# Molecular recognition of a bS18 acetyltransferase by a minibinder

The target is [ribosomal protein bS18]-alanine N-acetyltransferase from Bacillota.

Target sequence: MRPEDLDRVVEIENSAFLTPWSRSSFEAELRSNSKAHYMVACEGEEVVAYIGAWFIFEEAHITNIAVDSSRRGRGIGDRLLTEFVEYCRARSIKRMTLEVRKSNEVAIRLYKKHDFKTLGVRKGYYTDTGEDALLMWKVL

Starting minibinder: MTQDEFLDRIDELARRMGEISFYVAVSLVALVRRGASAETVSRYIRLARALVEAARGMTEEEVEEANRRLVERMDEEIRKAKGPYPNA

Structure prediction before any mutation:
Amino acid sequence: MRPEDLDRVVEIENSAFLTPWSRSSFEAELRSNSKAHYMVACEGEEVVAYIGAWFIFEEAHITNIAVDSSRRGRGIGDRLLTEFVEYCRARSIKRMTLEVRKSNEVAIRLYKKHDFKTLGVRKGYYTDTGEDALLMWKVL
Amino acid sequence: MTQDEFLDRIDELARRMGEISFYVAVSLVALVRRGASAETVSRYIRLARALVEAARGMTEEEVEEANRRLVERMDEEIRKAKGPYPNA
């Protein structure tokens, strides 16, 4: 992910989430967070999906993943996560973790397809809806 | 202390102290990500380090219970924090 990608990343983020990250949050990840690793998927020159994580020791802590709503159902999220897992493996990451809304069945199925398992629950984690988060993890 | 400096401390803890509970480590990162105060983040890094040291004299059941209680306390602070959520 480059600064030039942020217009599309922010557009996708705003469309995908009830409480989206701000542009400045993404800018800080690219500029100021030495642990941050972000990848985009493009169709031609157009950014259509992204994923990011913080690398701490041998662990990748996923921050965000989204696909352009007009491009969903085409396996883009599946391919992006496949590529990101390989990126992590190439960098000696041994475990990945994420939090996901308990109601997000589509995302949870995707993560289970990629061998993520439930580690625990963070009750009331999402204060916008009061929803619990599933804490999921994967061994690489 | 900046977010990046706290992440470096968590990274050092994971490298130096051997195996901290994965759940404890994930929860420390969540405190940082959610924008918990510097005082709160520092307190829980210190408590996690102390637990790793104390675990040498504890049974597996005692360690598991202590880790669970530490995570529960961090969960309360994570809920109070006002930074952005992960959107996975």
């Amino acid at each position: 992910m480059r600064p030039e990608d942020l217009d599309r990343v922010v557009e996708i983020e705003n469309s995908a989430f009830l409480t989206p990250w701000s542009r400045s949050s993404f800018e800080a990840e690219l500029r100021s967070n030495s642990k941050a690793h972000y990848m985009v998927a493009c169709e031609g020159e157009e950014v259509v999906a992204y994923i990011g994580a913080w690398f701490i020791f041998e662990e990748a802590h996923i921050t965000n993943i989204a696909v352009d709503s007009s491009r969903r159902g085409r396996g883009i999220g599946d391919r992006l996560l496949t590529e990101f897992v390989e990126y992590c493996r190439a960098r000696s990451i041994k475990r990945m973790t994420l939090e996901v809304r308990k109601s997000n069945e589509v995302a949870i199925r995707l993560y289970k397809k990629h061998d993520f398992k439930t580690l625990g629950v963070r009750k009331g984690y999402y204060t916008d809806t009061g929803e619990d988060a599933l804490l999921m993890w994967k061994v690489l | 202390m900046t977010q990046d400096e706290f992440l470096d401390r968590i990274d050092e803890l994971a490298r130096r102290m051997g195996e901290i509970s994965f759940y404890v480590a994930v929860s420390l990162v969540a405190l940082v990500r959610r924008g918990a105060s510097a005082e709160t983040v520092s307190r829980y890094i210190r408590l996690a380090r102390a637990l790793v040291e104390a675990a040498r004299g504890m049974t597996e059941e005692e360690v598991e219970e202590a880790n669970r209680r530490l995570v529960e306390r961090m969960d309360e602070e994570i809920r109070k924090a006002k930074g952005p959520y992960p959107n996975a």

All structures and binding outcomes here are computational predictions, and none has been measured.

## The C-terminal loop and neighbouring helices

The first variant is p.Gln3Phe + p.Asn87Gln. Binder Gln3 rests on target Trp54, while binder Asn87 touches target Phe17 and hydrogen-bonds to Glu13 and the backbones of Thr19, Thr63 and Ile65. Against the starting design, the predicted effect is negative. Both replacements keep these partners, Phe3 adding target Asn33 and Gln87 adding target Trp21 and Asn64. Nearby loop contacts shift, but nothing clearly explains the decline.

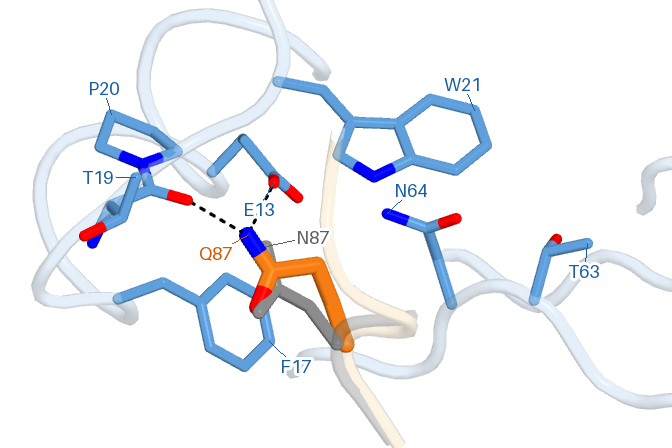
p.Asn87Gln, with the old side chain gray, the new one orange, and target residues including Glu13, Phe17 and Trp21 blue. Dashes in these pictures mark polar contacts in a single prediction; the description keeps to bonds found in a majority of the models.

In p.Arg34Tyr + p.Asn87His, the same asparagine changes along with binder Arg34, which lies against target Tyr125. The predicted effect is again negative. Tyr34 retains that contact, and His87 engages the target much as glutamine does. Both variants enlarge residue 87, so the site may prefer a compact side chain, although neither tests this alone.

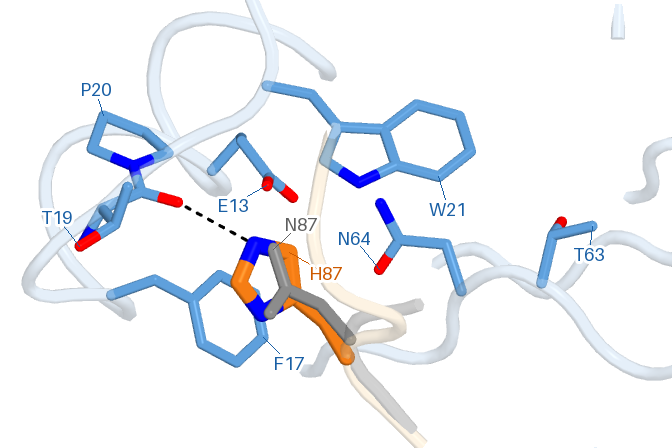
p.Asn87His among target Glu13, Phe17, Trp21 and Asn64.

Next comes p.Ala30Met + p.Arg34His + p.Ile78Arg. Binder Ala30 only grazes target Glu99 and Arg122, while binder Arg34 and Ile78 both meet target Tyr125. The combination has a negative predicted effect. All three new side chains contact Tyr125, with His34 and Arg78 adding hydrogen bonds, but binder Arg79 leaves target Gly124. A positive charge at position 78 may be unwelcome near target Arg122.

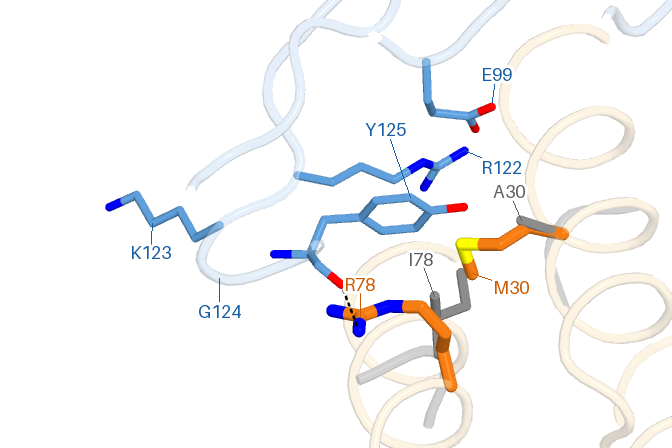
p.Ile78Arg and p.Ala30Met beside target Arg122, Gly124 and Tyr125.

The variant p.Arg15Gln + p.Pro86Leu replaces an arginine lying on target Phe57 and a proline set against target Thr63 and Tyr125. Its predicted effect is negative. Gln15 finds no steady partner, whereas Leu86 reaches target Ile62, Thr63, Leu98 and Glu99. That wider reach may not repay the loss of the arginine's contact or of proline's restraint on the loop.

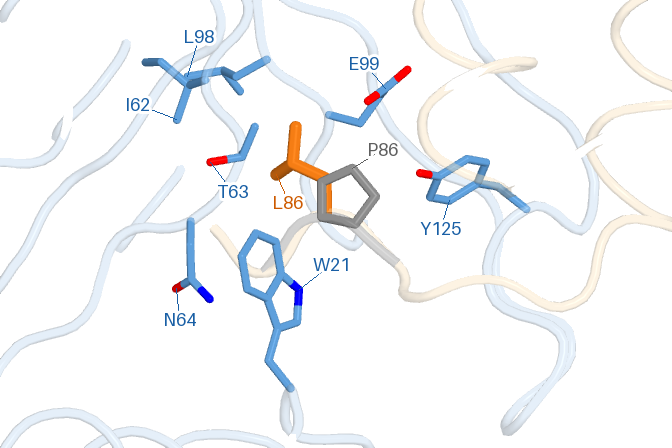
p.Pro86Leu near target Ile62, Thr63, Leu98 and Glu99.

With p.Arg33Pro + p.Ile78Pro + p.Asn87Asp, binder Ile78 on target Tyr125 and binder Asn87 at target Glu13 change again. Binder Arg33 touches target Trp54, pairs with Glu99 and hydrogen-bonds to the His61 and Ile62 backbones. The predicted effect is strongly negative, and the binder can no longer be placed reliably. The prolines plausibly disrupt helices 2 and 4, and Asp87 could repel target Glu13.

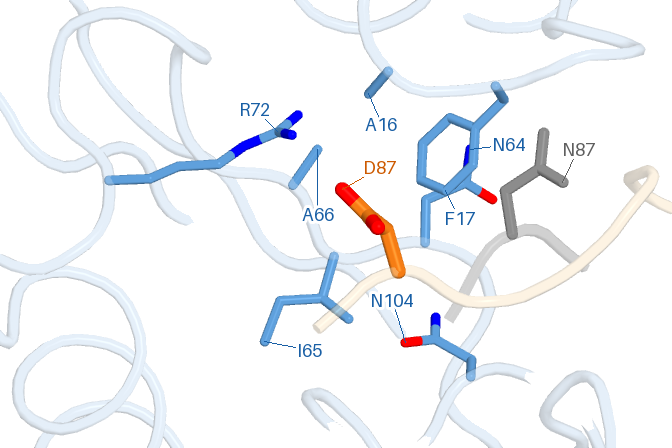
p.Asn87Asp, overlaid on the earlier design's pose, with target Phe17, Asn64 and Ile65.

## The helices and the target's strands

In p.Ala25Arg + p.Ile78Leu, the original alanine just brushes target Glu59, and the isoleucine leans on target Tyr125. Here the predicted effect is positive, and both mutations enter the running best. Arg25 forms a salt bridge with Glu59 and touches target Phe57, despite the nearby like charge of target Arg95. Leu78 contacts both target Arg122 and Tyr125. Charge pairing, better nonpolar fit or both could account for the gain.

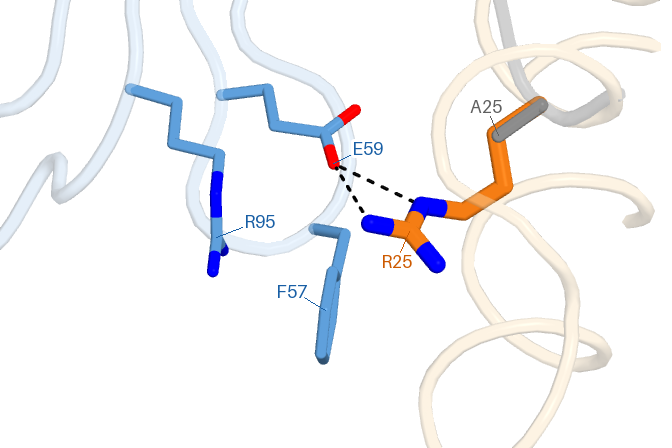
p.Ala25Arg with target Phe57, Glu59 and Arg95.

The pair p.Asp11Leu + p.Ala14Leu centres on target Phe57, whose backbone hydrogen-bonds to binder Asp11 and which also touches binder Ala14. The predicted effect is neutral, so neither mutation is kept. Leu11 spreads over target Lys35, Ile56 and Phe57, and Leu14 stays on Phe57. Added nonpolar contact may roughly offset the lost hydrogen bond.

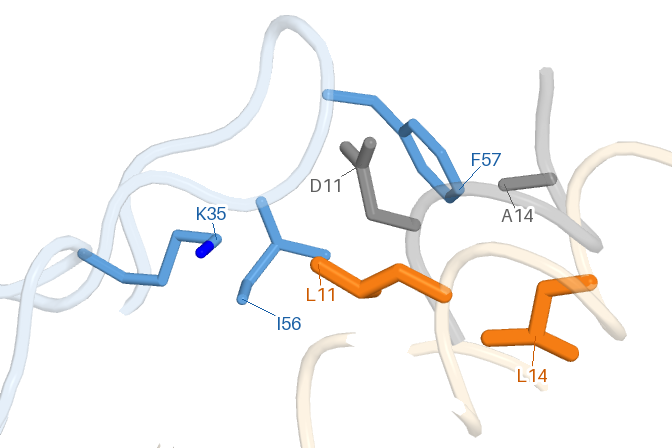
p.Asp11Leu and p.Ala14Leu beside target Lys35, Ile56 and Phe57.

Three separate sites change in p.Ile10Met + p.Phe22Ile + p.Arg79Ile. Binder Ile10 skims target Ile56; binder Phe22 covers target Glu59, Arg95, Leu119 and Trp137; and binder Arg79 bonds to the target's Lys123 backbone and touches Gly124. Together they give a negative predicted effect. Met10 remains marginal, Ile22 loses Arg95, and Ile79 gives up the hydrogen bond. That missing bond may matter, as may placing a β-branched residue, generally less suited to helices, at position 22.

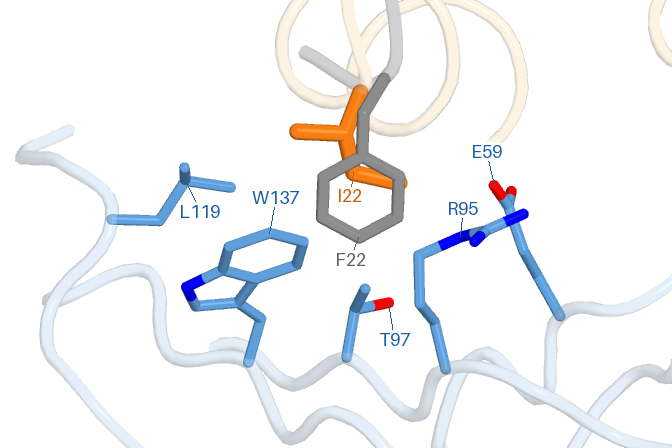
p.Phe22Ile facing target Glu59, Arg95, Leu119 and Trp137.

The variant p.Tyr23Glu + p.Tyr85Glu exchanges two rings for acids. Binder Tyr23 lies across target Leu119, Gly120 and Leu135; binder Tyr85 contacts target Thr19, Tyr126 and Asp128 and hydrogen-bonds to Thr127. The predicted effect is negative. Glu23 holds only Leu119, and Glu85 keeps its Thr127 bonds but loses Thr19 and sits close to acidic Asp128. Reduced packing and charge repulsion are both likely costs.

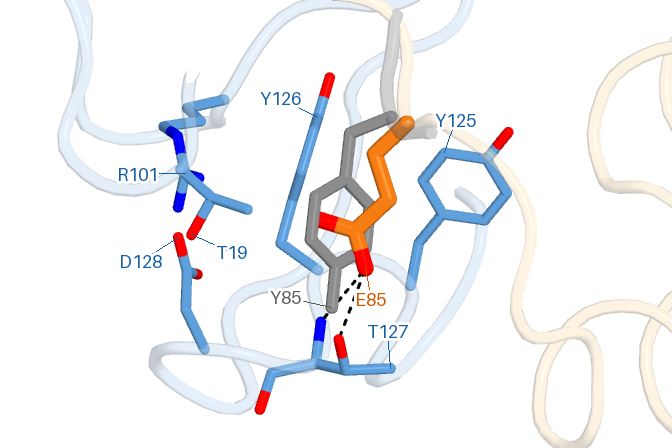
p.Tyr85Glu near target Thr19, Tyr126, Thr127 and Asp128.

In p.Ala14Phe + p.Arg33Lys, the outgoing alanine touches target Phe57, and the arginine rests on target Trp54 while pairing with Glu99. The predicted effect is positive, making this the running best. Phe14 spans target Ile56 and Phe57. Lys33 preserves both of the arginine's contacts and adds target His61 and a hydrogen bond to the Ile62 backbone. The ring may bury more nonpolar surface and the slimmer cation may fit better, but their contributions cannot be separated.

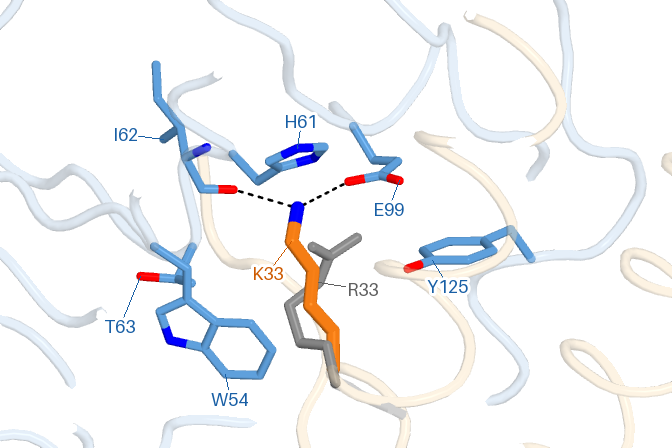
p.Arg33Lys among target Trp54, His61, Ile62 and Glu99.

## Salt bridges and their surroundings

The variant p.Arg25Tyr + p.Lys33Leu + p.Pro84Ile alters the partners of target Glu59 and Glu99, along with a proline on target Trp21. Relative to the running best, its predicted effect is negative. Tyr25 hydrogen-bonds to Glu59, Leu33 settles against target Trp54, Ile56 and His61, and Ile84 adds target Glu29. These contacts probably fail to make up for the lost salt bridges to the two glutamates.

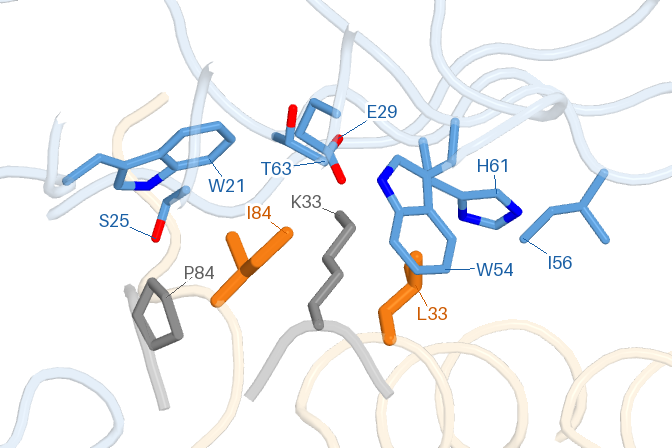
p.Lys33Leu and p.Pro84Ile with target Trp21, Glu29, Trp54 and His61.

Next, p.Gln3Lys + p.Tyr85Phe changes the glutamine on target Trp54 and the tyrosine hydrogen-bonded to target Thr127 and Asp128. The predicted effect is neutral, and the running best stands. Lys3 gains a salt bridge to target Glu29. Phe85 loses those hydrogen bonds but nestles against target Thr19, Tyr126, Thr127 and Asp128. The hydroxyl seems dispensable, unless the two mutations cancel each other.

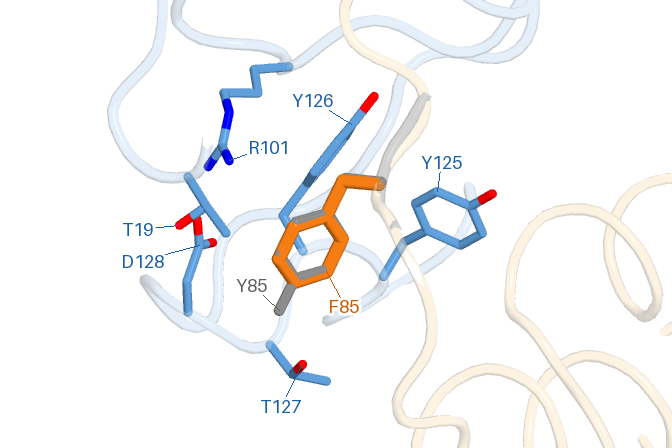
p.Tyr85Phe beside target Thr19, Tyr126, Thr127 and Asp128.

In p.Phe22Val + p.Ser27Val + p.Asp75Lys, the ring over target Leu119 and Trp137 changes together with two partners of target Arg122: hydrogen-bonded Ser27 and salt-bridged Asp75. A negative predicted effect follows. Val22 retains only Trp137, while Val27 and Lys75 scarcely reach the target. Losing both bonds to Arg122 is a plausible cause, as is the short, branched valine at position 22.

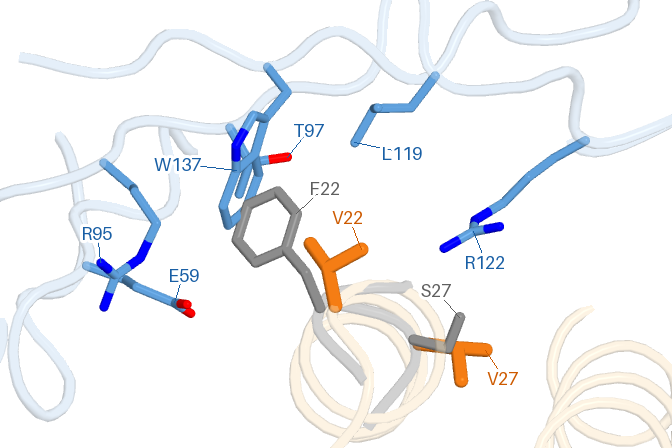
p.Phe22Val and p.Ser27Val near target Leu119, Arg122 and Trp137.

The variant p.Phe14Tyr + p.Arg25Thr + p.Ser27Gly acts on the ring at target Ile56 and Phe57, the salt bridge to target Glu59 and the hydrogen bond to target Arg122. Its predicted effect is strongly negative. Tyr14 trades Ile56 for a hydrogen bond to Glu59, Thr25 has no lasting contact, and Gly27 hardly meets Arg122. Helix 2 thus loses two polar links, and glycine may also destabilize it.

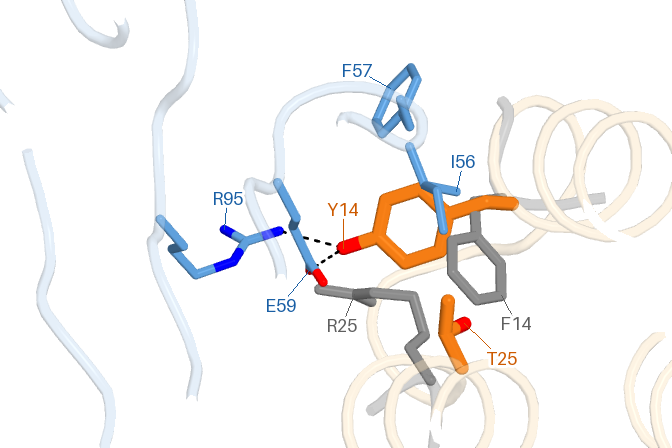
p.Phe14Tyr and p.Arg25Thr with target Ile56, Phe57 and Glu59.

With p.Arg25Lys + p.Asp75Asn + p.Leu78Lys, the residues replaced are the charged partners of target Glu59 and Arg122 and the leucine against target Arg122 and Tyr125. The predicted effect is negative. Lys25 still pairs with Glu59, but Asn75 offers Arg122 only a hydrogen bond, Lys78 brings a like charge beside it, and binder Ser27 loses its bond to it. A less favorable charge environment around this target arginine is the likely reason.

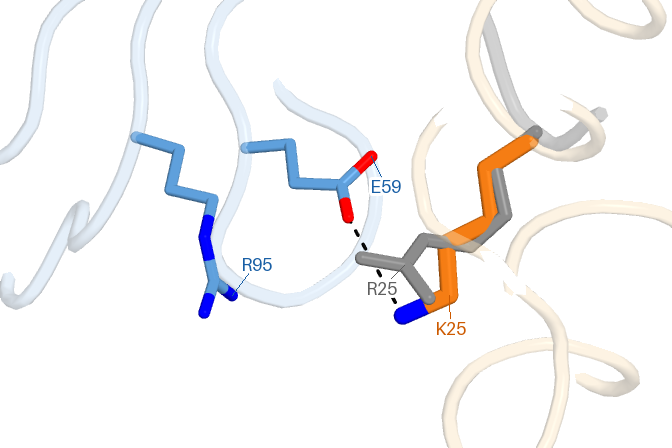
p.Arg25Lys near target Glu59 and Arg95.

## The Trp137 patch and the loop contacts

In p.Met17Tyr + p.Phe22Leu + p.Tyr85Phe, binder Met17 has no steady target partner, binder Phe22 covers target Glu59, Arg95, Leu119 and Trp137, and binder Tyr85 bonds to target Thr127 and Asp128. The predicted effect is positive, and all three mutations join the running best. Tyr17 likewise lacks a steady partner, Leu22 keeps Leu119 and Trp137, and Phe85 lies against Thr127 and Asp128 without those bonds. Binder Tyr23 gains a hydrogen bond to the target's Val121 backbone, perhaps because leucine lets the helix settle differently. No single mutation can be credited.

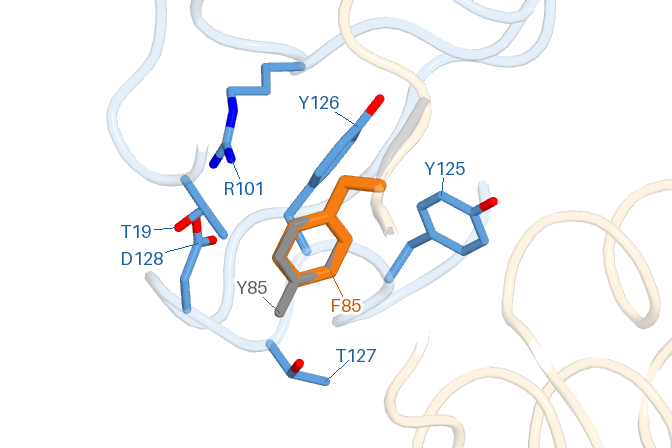
p.Tyr85Phe among target Thr19, Tyr126, Thr127 and Asp128.

The variant p.Leu22Tyr + p.Val71Met + p.Asn87Pro replaces the leucine on target Leu119 and Trp137, a valine grazing target Arg122, and the asparagine bonded to target Glu13, Thr19, Thr63 and Ile65. Overall, the predicted effect is negative. Tyr22 regains target Glu59 and Arg95, but binder Tyr23 loses its new hydrogen bond, and Met71 makes no steady contact. Pro87 keeps only target Phe17. Lacking both a backbone NH and a polar side chain, proline probably undoes the loop's anchorage.

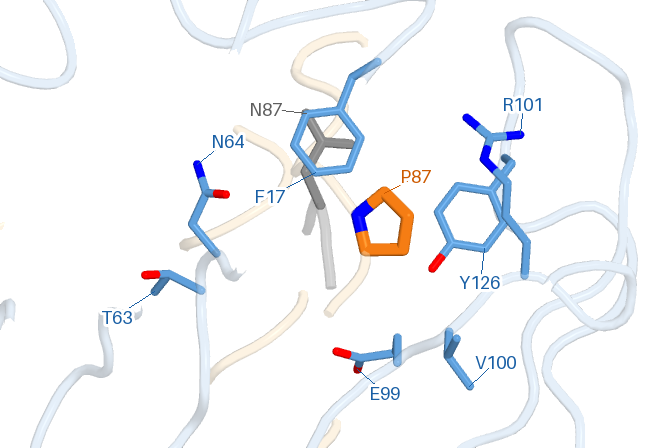
p.Asn87Pro with target Phe17, Thr63 and Asn64.

## The interface as a whole

The best design overall carries p.Ala14Phe + p.Met17Tyr + p.Phe22Leu + p.Ala25Arg + p.Arg33Lys + p.Ile78Leu + p.Tyr85Phe. Compared with the start, the predicted effect is strongly positive, and the interface is modelled with confidence.

Final sequence: MTQDEFLDRIDELFRRYGEISLYVRVSLVALVKRGASAETVSRYIRLARALVEAARGMTEEEVEEANRRLVERMDEELRKAKGPFPNA

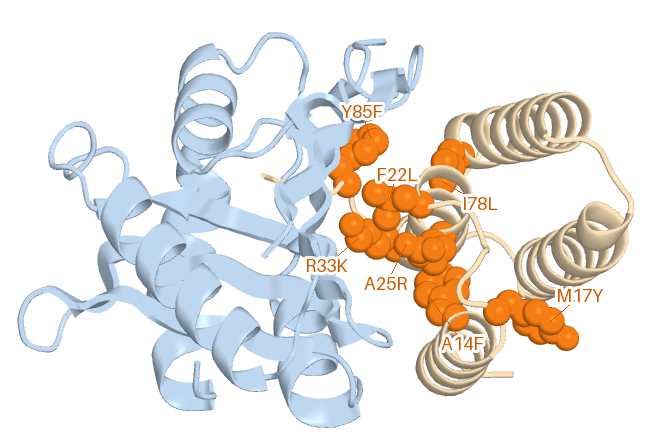
The final complex, with the target pale blue, the binder pale orange, and side chains that differ from the start as orange spheres.

Because every variant combines mutations, preferences at single positions remain inferences. The predictions favor matching the target's charges: binder Arg25 against target Glu59, binder Lys33 against target Glu99, and binder Asp75, Ser27 and uncharged Leu78 around target Arg122.

They also favor well-fitted packing, since extra contacts alone often bring no gain. Binder Phe14 suits target Ile56 and Phe57, binder Leu22 suits target Leu119 and Trp137, and binder Tyr23 covers target Leu119 and Leu135. In the binder's loop, the preferred pattern is proline at 84 and 86, an aromatic ring at 85 that needs no hydroxyl, and a compact, hydrogen-bonding asparagine at 87.

On this computed evidence, a binder should avoid proline or glycine in its contact helices, β-branched residues at 22, acids at 23 and 85, uncharged replacements at 25 and 33, positive charges at 75 and 78, and proline or larger side chains at 87.